User: The site I'm looking at is on the Peptidase A2 domain-containing protein from the TACK group. It crowds acids and bases together on neighbouring strands, with small greasy patches between them. A binder has to pair those charges, cover the grease and avoid setting like against like. Here are the sequences, each chain numbered sequentially from its first residue.
Target: MKCTLELADEYEYLKEDYVEPYPVVSIRLHRRELKGVIAVNALVDTGFDGALILSRSLGDYISRYVEPDGFEELDAAWIGIPCDVYVVNVQIDGRWFRVKSYLPRAGDLGTIVGRILLNKVYICLRGPERKLYFAKTPPSKSRR
Starting antibody, heavy then light variable domain: VH: DVQLQESGPSLVKPSQTLSLTCSVTGDSIEFYYWSWIRKFPGNRLEYMGYVTGEGSVRYNPSLKSRISITRDTSKNQYYLDLNSVTTEDTATYYCANLYRGYWGQGTLVTVSA VL: DIVLTQSPATLSVTPGNSVSLSCRASQSVSKYLHWYQQKSHESPRLLIKYASKLASGIPSRFRGRGRGTRFRLSINSVETEDFGMYFCQQDLQQPLTFGGGTKLEIK

Folding the sequences together gives this model.
């Protein structure tokens, strides 16, 4: 399937030392106890079955104002990663969703968006150009 | 304020299924972790498992073949089914949101012929 | 499963005196140990989170300490309302487990 719809916001892949460039998107995060909306870049990870993983720095900030809502072990390939869970509002592609976010109790996986959020938006990855786009929803009757 | 209330039979016969309901008021169960805990005679507490608002479950392995925890978000209720009970399942059963510190009052269920 | 061993099983105290309760884990739980109080005919009540953080509405006479495998709950100047059962609980690893409890009773 190719991305033939009208493209909207453009994002550039992030290049860091020792890794292949990877797709990121800007998201906003809000919870009533926080003193505003937090904007961060998040890795687009279609392999993550949840909504949001919090980096150490983002999670430490949130935890100053918000008590954890729960605890889960995230399943990695062969181990569970203990996480505190925070229910947050996340804006992606201009739309807000209430989701669970996972803060590993140890370590730092970075900020990662998974399929619970990615399945709610149209995304086009243009790898050779190292660019990512949100697309508009397709017309209701025409896909030829 | 969040309140939890257990309901169900106080007497169950061996080999039957123990079925309990937890009714939650003051918050939606859609996003949180909703647990069942039981207290045996002699004050031993056992974590049984949870269900999430999305319906995902995690059970204590000691109960995994016998336990089912489900929910109905439209009624704001969640449920415990424990199959094939014996007298060793006699306990006070609590519903709880452990991480937010909310507990029901508990309901004593006796398993007796 | 992580086993939590509480001692003593029963602790008798005159109101006004201070006490200390012990919880030992069979393997490290880091700071992920919590303390509950349960009075007769009541539900458990969260006292201490993450080894040392006082839960909302809990009097400052309660204090938690510890990390890893050894934890203590202290009550300065025990009041008559403090008598009952005390449980530790870990949430580092599933299944979540509770200690066997310490009964605090009037001497």
């Amino acid at each position: 399937m190719k991305c033939t719809l009208e493209l909207a916001d453009e994002y550039e892949y992030l290049k860091e030392d020792y890794v292949e460039p990877y797709p990121v998107v800007s998201i906003r995060l809000h919870r009533r106890e926080l003193k505003g909306v937090i904007a961060v870049n998040a890795l687009v990870d279609t392999g993550f079955d949840g909504a949001l993983i919090l980096s150490r720095s983002l999670g430490d900030y949130i935890s100053r104002y918000v008590e954890p809502d729960g605890f889960e072990e995230l399943d990695a390939a062969w181990i569970g990663i203990p996480c505190d869970v925070y229910v947050v509002n996340v804006q992606i592609d201009g739309r807000w969703f209430r989701v669970k976010s996972y803060l590993p109790r140890a370590g730092d996986l970075g900020t990662i968006v998974g399929r619970i959020l990615l399945n709610k938006v149209y995304i086009c990855l243009r790898g050779p150009e190292r660019k990512l786009y949100f697309a508009k929803t397709p017309p209701s009757k025409s896909r030829r | 304020d969040v309140q939890l209330q257990e309901s169900g039979p106080s007497l169950v016969k061996p080999s039957q299924t123990l079925s309990l309901t937890c009714s939650v008021t003051g918050d939606s169960i859609e996003f949180y972790y909703w647990s069942w805990i039981r207290k045996f005679p002699g004050n031993r507490l056992e974590y049984m498992g949870y269900v999430t608002g999305e319906g995902s479950v995690r059970y204590n392995p000691s109960l995994k073949s016998r336990i089912s925890i489900t929910r109905d978000t439209s009624k704001n209720q969640y449920y415990l089914d424990l199959n094939s009970v014996t007298t060793e399942d006699t306990a006070t059963y609590y519903c709880a949101n452990l991480y937010r510190g909310y507990w029901g009052q508990g309901t004593l269920v006796t398993v007796s012929a | 499963d992580i086993v939590l061993t509480q001692s003593p099983a029963t602790l008798s105290v005159t109101p006004g005196n201070s006490v200390s309760l012990s919880c030992r884990a069979s393997q490290s739980v880091s700071k992920y140990l919590h303390w509950y109080q349960q009075k007769s005919h009541e539900s458990p009540r969260l006292l201490i989170k993450y080894a040392s953080k006082l839960a909302s509405g809990i009097p400052s006479r309660f204090r938690g300490r510890g990390r890893g495998t050894r934890f203590r709950l202290s009550i300065n100047s025990v009041e008559t309302e403090d008598f009952g059962m005390y449980f530790c609980q870990q949430d580092l690893q599933q299944p979540l487990t509770f200690g066997g409890g310490t009964k605090l009773e009037i001497k």
What holds the starting design in place?

Expert: On the heavy chain, H:Y32, H:Y33 and H:Y99 lie over target D69, G70, E72 and V87, while H:E54 pairs with target K100 and H:R100 with target D69. On the light chain, L:K49 and L:K53 pair with target E67, and L:D91 pairs with target R105. Everything here, poses and outcomes alike, comes from computer prediction scored at the interface, not from measurement.

User: Take L:D91->Y as the first step. The aspartate forms a salt bridge with target R105, and its backbone hydrogen-bonds there too. What happens?

Expert: The substitution is expected to enhance affinity, so it is carried forward. That isn't obvious from the new residue, because L:Y91 settles on nothing in the target. The gains lie elsewhere: H:D27 now pairs with target R98, and L:Y32 hydrogen-bonds to target D84. The better result may come from those shifts, but the contacts don't prove it.

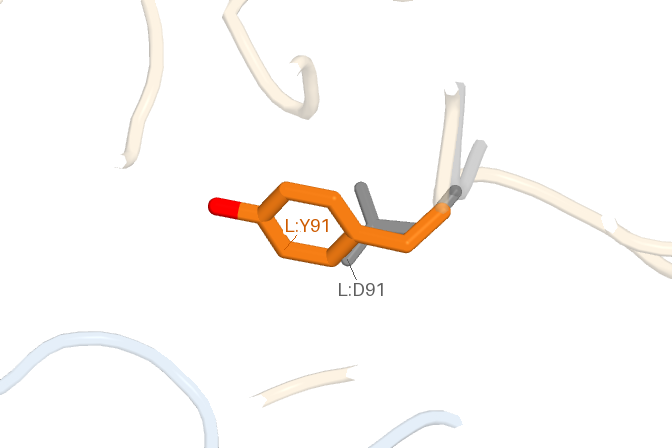
Close-up of L:D91->Y, old side chain gray and new one orange, with the old binder laid onto the new pose; target residues are blue in these views, but none is close enough to be drawn here. Throughout, dashed lines are the polar contacts of just the one model drawn; the text counts only contacts that most of the models share.

User: Next door is L:L92->N. The leucine's backbone hydrogen-bonds to target R105. Does the side chain matter?

Expert: It seems to. The asparagine version is a better predicted binder and becomes the current lead. The backbone bond to R105 survives, and H:R100 now also lies against target D69. Perhaps a polar side chain simply suits this charged rim better than a greasy one, though the contacts show little direct reason.

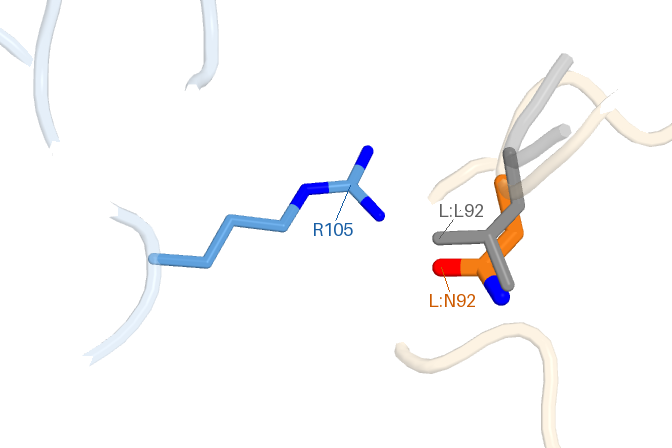
Close-up of L:L92->N beside target R105.

User: Now two substitutions together: H:F31->N and L:K49->P. The phenylalanine covers target V87 and R98; the lysine pairs with target E67.

Expert: The pair is predicted to bind more weakly, and the current lead stands. H:N31 still rests on V87, reaches V99 and hydrogen-bonds to the backbone of R98, but L:P49 touches nothing. Proline has no charge to offer E67, which probably hurts, although this step can't separate the two changes.

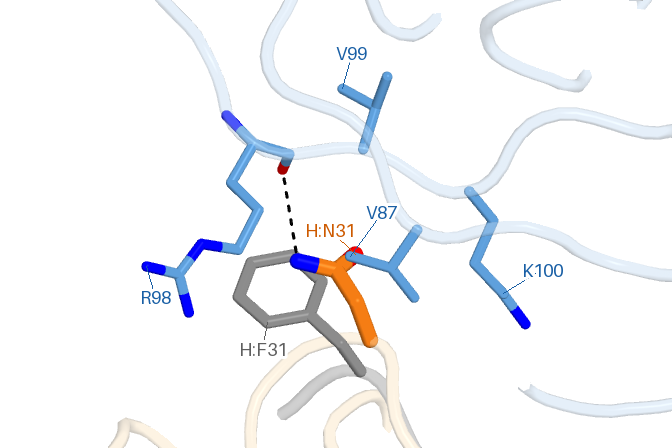
Close-up of H:F31->N with target V87, R98, V99 and K100.

User: What if H:F31 becomes leucine instead, with nothing else altered? The starting point is the same: phenylalanine on target V87 and R98.

Expert: H:F31->L is predicted to be neutral, so it isn't adopted. Leucine covers V87 and R98 and also reaches V99 and K100. One greasy side chain has replaced another, which probably explains why so little changes.

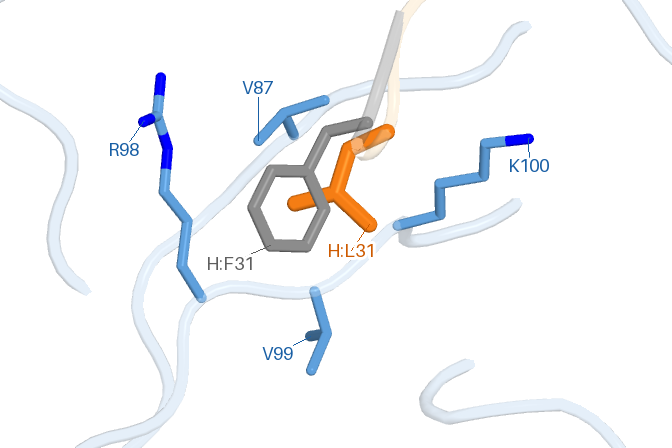
Close-up of H:F31->L with target V87, R98, V99 and K100.

User: The following step joins H:D27->W and H:Y50->M. The aspartate pairs with target R98, and the tyrosine only grazes target F71.

Expert: Together they are expected to reduce affinity, so neither is kept. H:W27 merely brushes target D69, and H:M50 finds no partner. H:R100 picks up a salt bridge with target E67 but no longer lies against D69. The likeliest cost is the lost acid opposite R98, since tryptophan carries no charge to replace it.

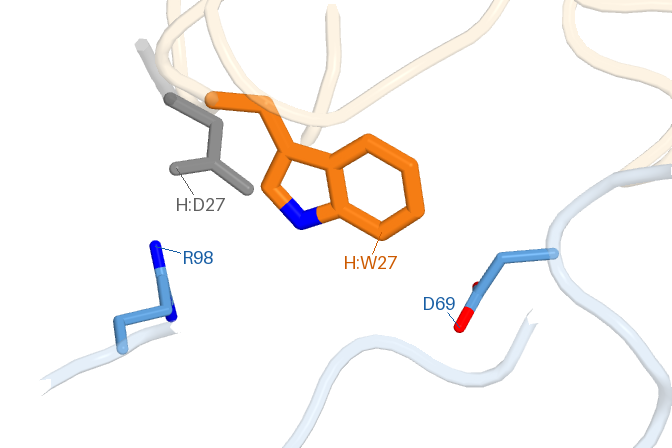
Close-up of H:D27->W with target D69 and R98.

User: Back to light-chain position 91, where the current lead has a tyrosine that just skims target R105. The substitution is L:Y91->D, this time with L:N92 beside it.

Expert: It makes no real difference to predicted binding, and the current lead keeps its tyrosine. The aspartate regains both its salt bridge and its backbone bond to R105, and L:Y50 covers target P68. Against that, H:D27 loses R98 and H:Y33 loses its hydrogen bond to K100. The charge pairing gained at one end may be offset by what is lost at the other.

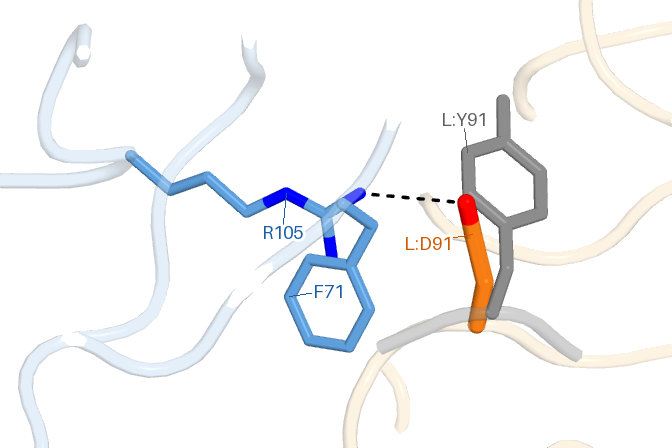
Close-up of L:Y91->D near target F71 and R105, with the old binder laid onto the new pose.

User: A four-part step: H:Y32->R, H:Y33->S, H:R58->H and L:N92->L. H:Y32 covers target D69, V87 and R98 and hydrogen-bonds to R98. H:Y33 covers D69, G70 and E72, with hydrogen bonds to E72 and K100. H:R58 has no settled contact, and L:N92 holds R105 through its backbone.

Expert: This is a far poorer predicted binder, and all four are dropped. The whole pose shifts. H:R32 hydrogen-bonds to the backbone of D69, H:S33 to the backbone of F71, H:H58 only brushes E73, and L:L92 loses its bond to R105. Removing two broad aromatic side chains at once probably strips away much of the central cover, but no single change can be blamed.

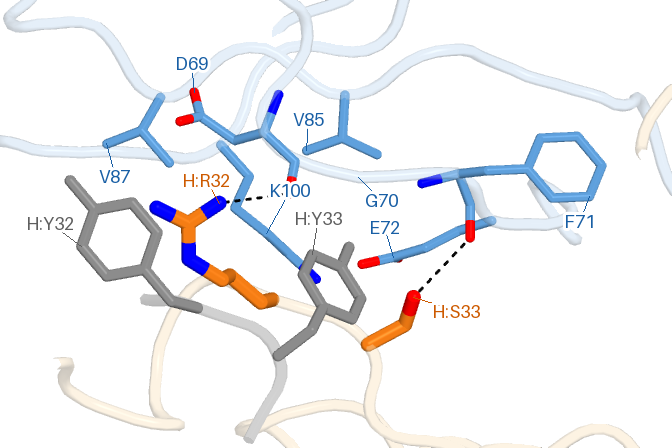
Close-up of H:Y32->R and H:Y33->S with target D69, G70, F71, E72, V85, V87 and K100.

User: Position 91 again, with L:Y91->T. The tyrosine there only skims target R105.

Expert: Threonine is predicted to be deleterious, so tyrosine remains. The backbone at 91 does bond to R105, and L:Y50 covers P68. However, H:Y33 loses its bond to K100, H:R100 moves off D69, and L:Y32 lets go of D84. Threonine brings neither the bulk of tyrosine nor the charge of aspartate, which may be why it falls short.

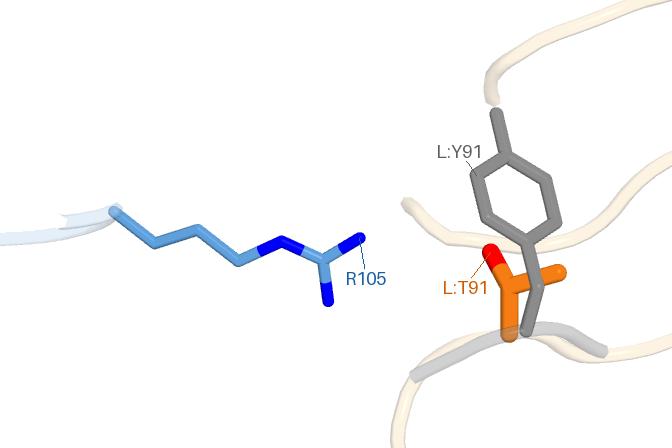
Close-up of L:Y91->T near target R105, with the old binder laid onto the new pose.

User: And L:Y91->S, replacing the same lightly placed tyrosine?

Expert: Serine, too, is predicted to bind more weakly than the current lead and is set aside. Its backbone reaches R105, but the bonds from H:Y33 to K100 and from L:Y32 to D84 disappear, as does the one from H:R100 to the backbone of E67. Like threonine, it is small and uncharged, so the same tentative explanation applies.

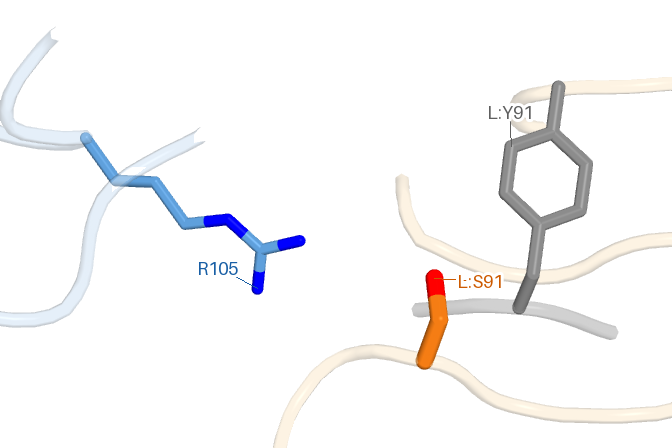
Close-up of L:Y91->S near target R105.

User: Here is another set of four: H:Y32->L, H:Y99->P, L:N92->V and L:Q94->R. H:Y32 has the contacts described before, H:Y99 covers target D69 and G70, L:N92 bonds to R105 through its backbone, and L:Q94 touches nothing steadily.

Expert: The set is expected to reduce affinity sharply, and none of it is carried forward. H:L32 and H:P99 each keep only D69, and L:V92 just grazes F71 and R105. L:R94 does gain F71, including a hydrogen bond to its backbone. That gain evidently doesn't compensate for the rest; losing the tyrosines' aromatic surface is a plausible cause, though the step can't isolate it.

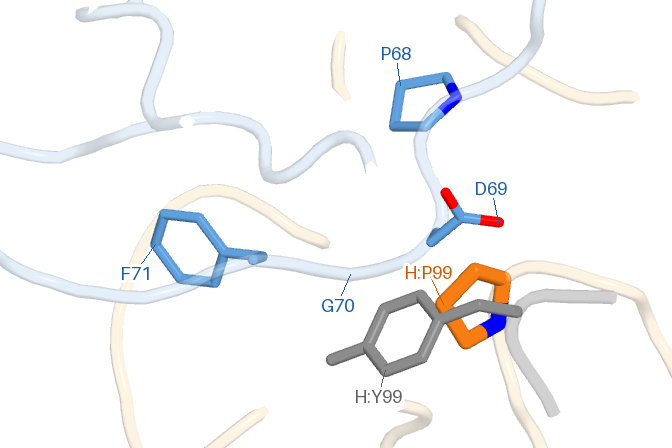
Close-up of H:Y99->P with target P68, D69, G70 and F71.

User: Then H:F31->L returns, now joined by H:T52->S. Phenylalanine covers target V87 and R98, and the threonine slightly touches K100.

Expert: This pair is predicted to bind more tightly and becomes the current lead. H:L31 covers V87, R98 and V99, while H:S52 has no firm contact. Leucine alone made no difference, so the serine, or the two in combination, seems to matter. The contacts don't say why: L:Y50 gains P68, but H:E54 now sits near target E72, acid against acid.

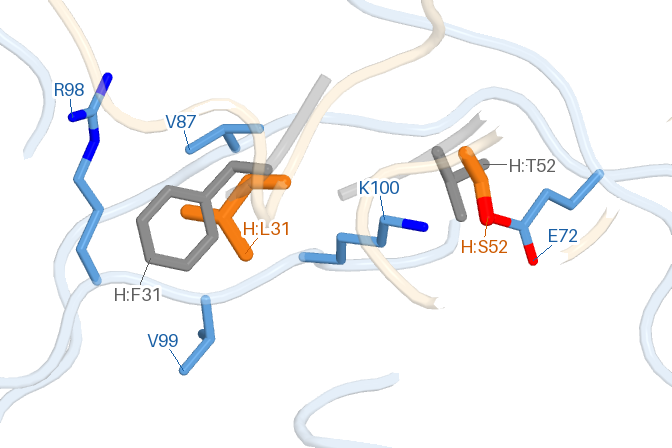
Close-up of H:F31->L and H:T52->S with target E72, V87, R98, V99 and K100.

User: On that new lead, consider L:Q94->Y. The glutamine makes no lasting contact with the target.

Expert: By itself, the substitution gives a poorer predicted binder, so glutamine stays. The tyrosine does find a place, covering F71 and hydrogen-bonding to its backbone. But H:D27 loses its salt bridge with R98, H:L31 slips off V99 and L:Y32 loses D84. The new aromatic contact may simply cost too much elsewhere.

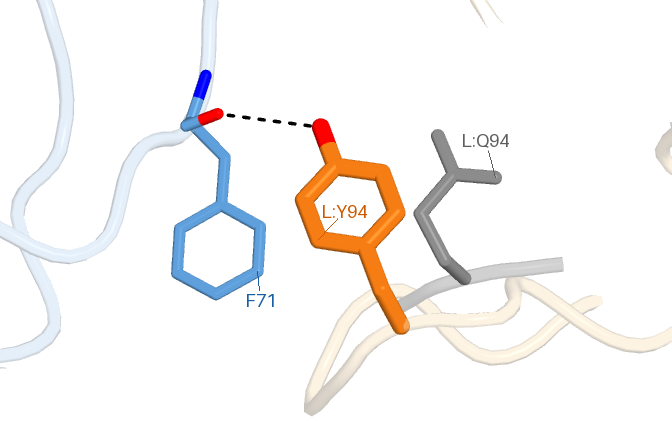
Close-up of L:Q94->Y with target F71.

User: Two heavy-chain substitutions follow, H:Y32->N and H:R100->G. The tyrosine covers target D69 and V87 and bonds to R98. The arginine pairs with D69, although it also sits near target R31, a like charge.

Expert: The double change is predicted to be strongly deleterious, and both residues are retained. Neither replacement touches the target, and L:Y50 also leaves P68. Asparagine is small and glycine has no side chain, so both the aromatic cover and the charge partner for D69 are gone. Which loss weighs more remains open.

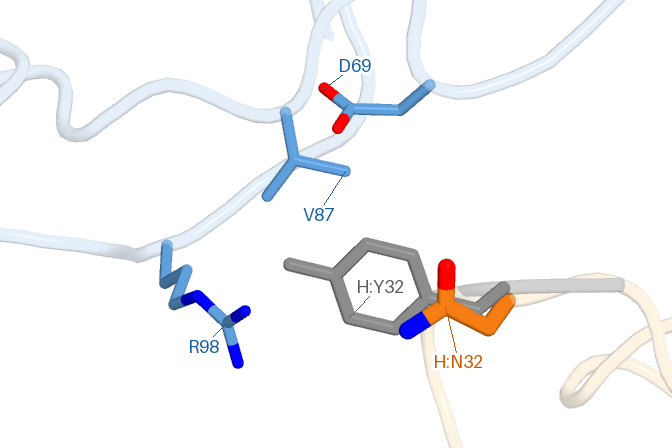
Close-up of H:Y32->N with target D69, V87 and R98.

User: Now H:L31->E, H:Y32->W, H:Y33->Q and H:Y99->W together. The leucine covers V87, R98 and V99; H:Y33 covers G70, E72 and K100, with bonds to the last two; H:Y32 and H:Y99 sit as before.

Expert: Predicted affinity falls a long way, so the current lead is unchanged. The pose moves. H:W32 spreads over D69, G70, V85, V87 and K100, and H:W99 covers D69, G70 and F71, yet H:E31 barely meets K100 and H:Q33 keeps only E72 and a bond to the backbone of E73. The salt bridges from H:D27 to R98 and from H:E54 to K100 are lost. More aromatic surface evidently isn't enough when the charge pairs come apart, though four changes at once leave the cause uncertain.

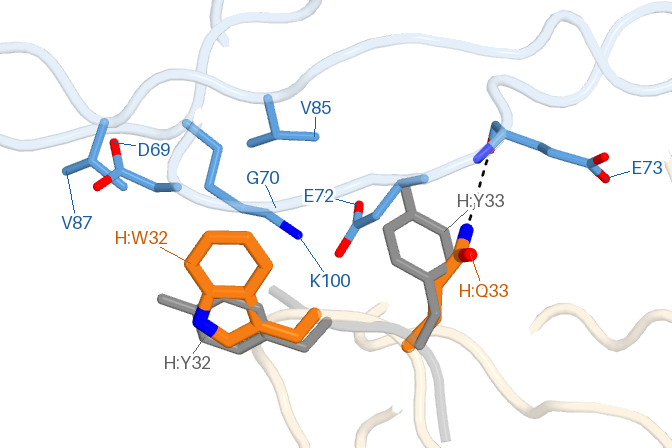
Close-up of H:Y32->W and H:Y33->Q with target D69, G70, E72, E73, V85, V87 and K100, with the old binder laid onto the new pose.

User: What about L:Y91->D and L:Q94->Y as a pair? Neither original residue has a settled contact in the current lead.

Expert: The pair comes out level with the current lead, which is therefore kept. L:D91 pairs with R105, L:Y94 covers F71 and E73, and H:R58 forms a salt bridge with E73. In exchange, H:D27 loses R98 and H:L31 loses V87 and V99. Since L:Y94 alone was unfavourable, the aspartate appears to make it tolerable, perhaps by supplying the charge R105 lacks.

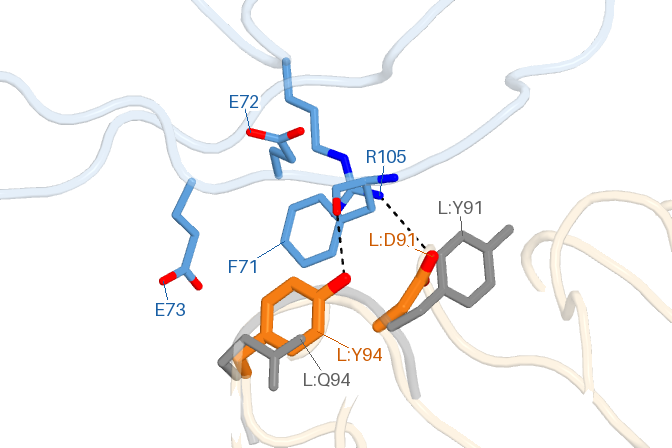
Close-up of L:Y91->D and L:Q94->Y with target F71, E72, E73 and R105, with the old binder laid onto the new pose.

User: Add H:E30->D and H:G55->D to that same light-chain pair. Neither H:E30 nor H:G55 has a steady partner in the target.

Expert: All four together are predicted to be beneficial, and they become the current lead. H:D30 pairs with R98, taking over as H:D27 lets go, while H:D55 makes no steady contact. L:D91 and L:Y94 keep their places on R105, F71 and E73, and H:S52 and H:G53 now bond to K100. The light-chain pair alone was neutral, so the heavy-chain aspartates seem to tip the balance. Restored charge pairing at R98 is a reasonable guess, but the two were not tested apart.

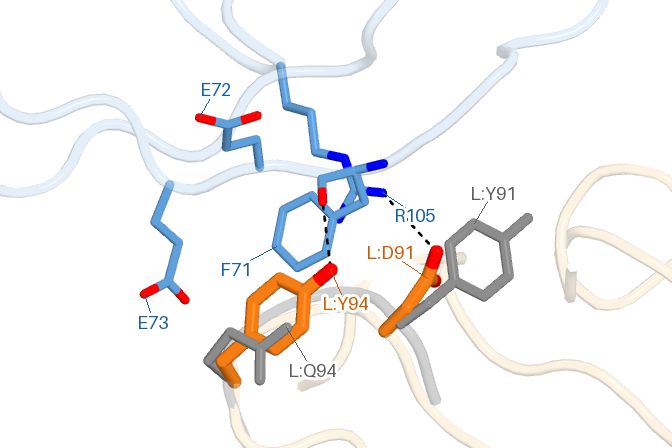
Close-up of L:Y91->D and L:Q94->Y with target F71, E72, E73 and R105, with the old binder laid onto the new pose.

User: Where does the design end up, and what does this target want from a binder?

Expert: That lead is the overall best, and it is predicted to bind far more tightly than the starting design.
Final antibody, heavy then light variable domain: VH: DVQLQESGPSLVKPSQTLSLTCSVTGDSIDLYYWSWIRKFPGNRLEYMGYVSGEDSVRYNPSLKSRISITRDTSKNQYYLDLNSVTTEDTATYYCANLYRGYWGQGTLVTVSA VL: DIVLTQSPATLSVTPGNSVSLSCRASQSVSKYLHWYQQKSHESPRLLIKYASKLASGIPSRFRGRGRGTRFRLSINSVETEDFGMYFCQQDNQYPLTFGGGTKLEIK

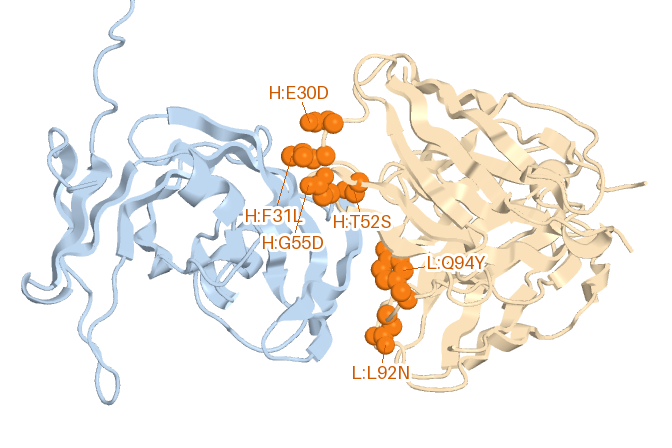
The whole final complex, target pale blue and binder pale orange, with the side chains that differ from the start shown as orange spheres.

The predictions favor tyrosines at H:32, H:33 and H:99 over the central strands; every set that replaced them fared much worse, though none was changed alone. H:31 wants a greasy side chain for V87 and V99, and leucine serves as well as phenylalanine. R98 wants an acid nearby, from H:27 or H:30. K100 is best met by several residues, H:Y33, H:S52, H:G53 and H:E54, and E67 by the lysines L:K49 and L:K53.

At L:91, aspartate or tyrosine is favored over serine or threonine, and aspartate looks the better companion for tyrosine at L:94. L:92 favors asparagine over leucine. What to avoid is stripping out the tyrosines, leaving the target's charges without partners, or judging a substitution by its own new contacts alone: L:Y94 gains F71 yet is unfavourable until its surroundings change too.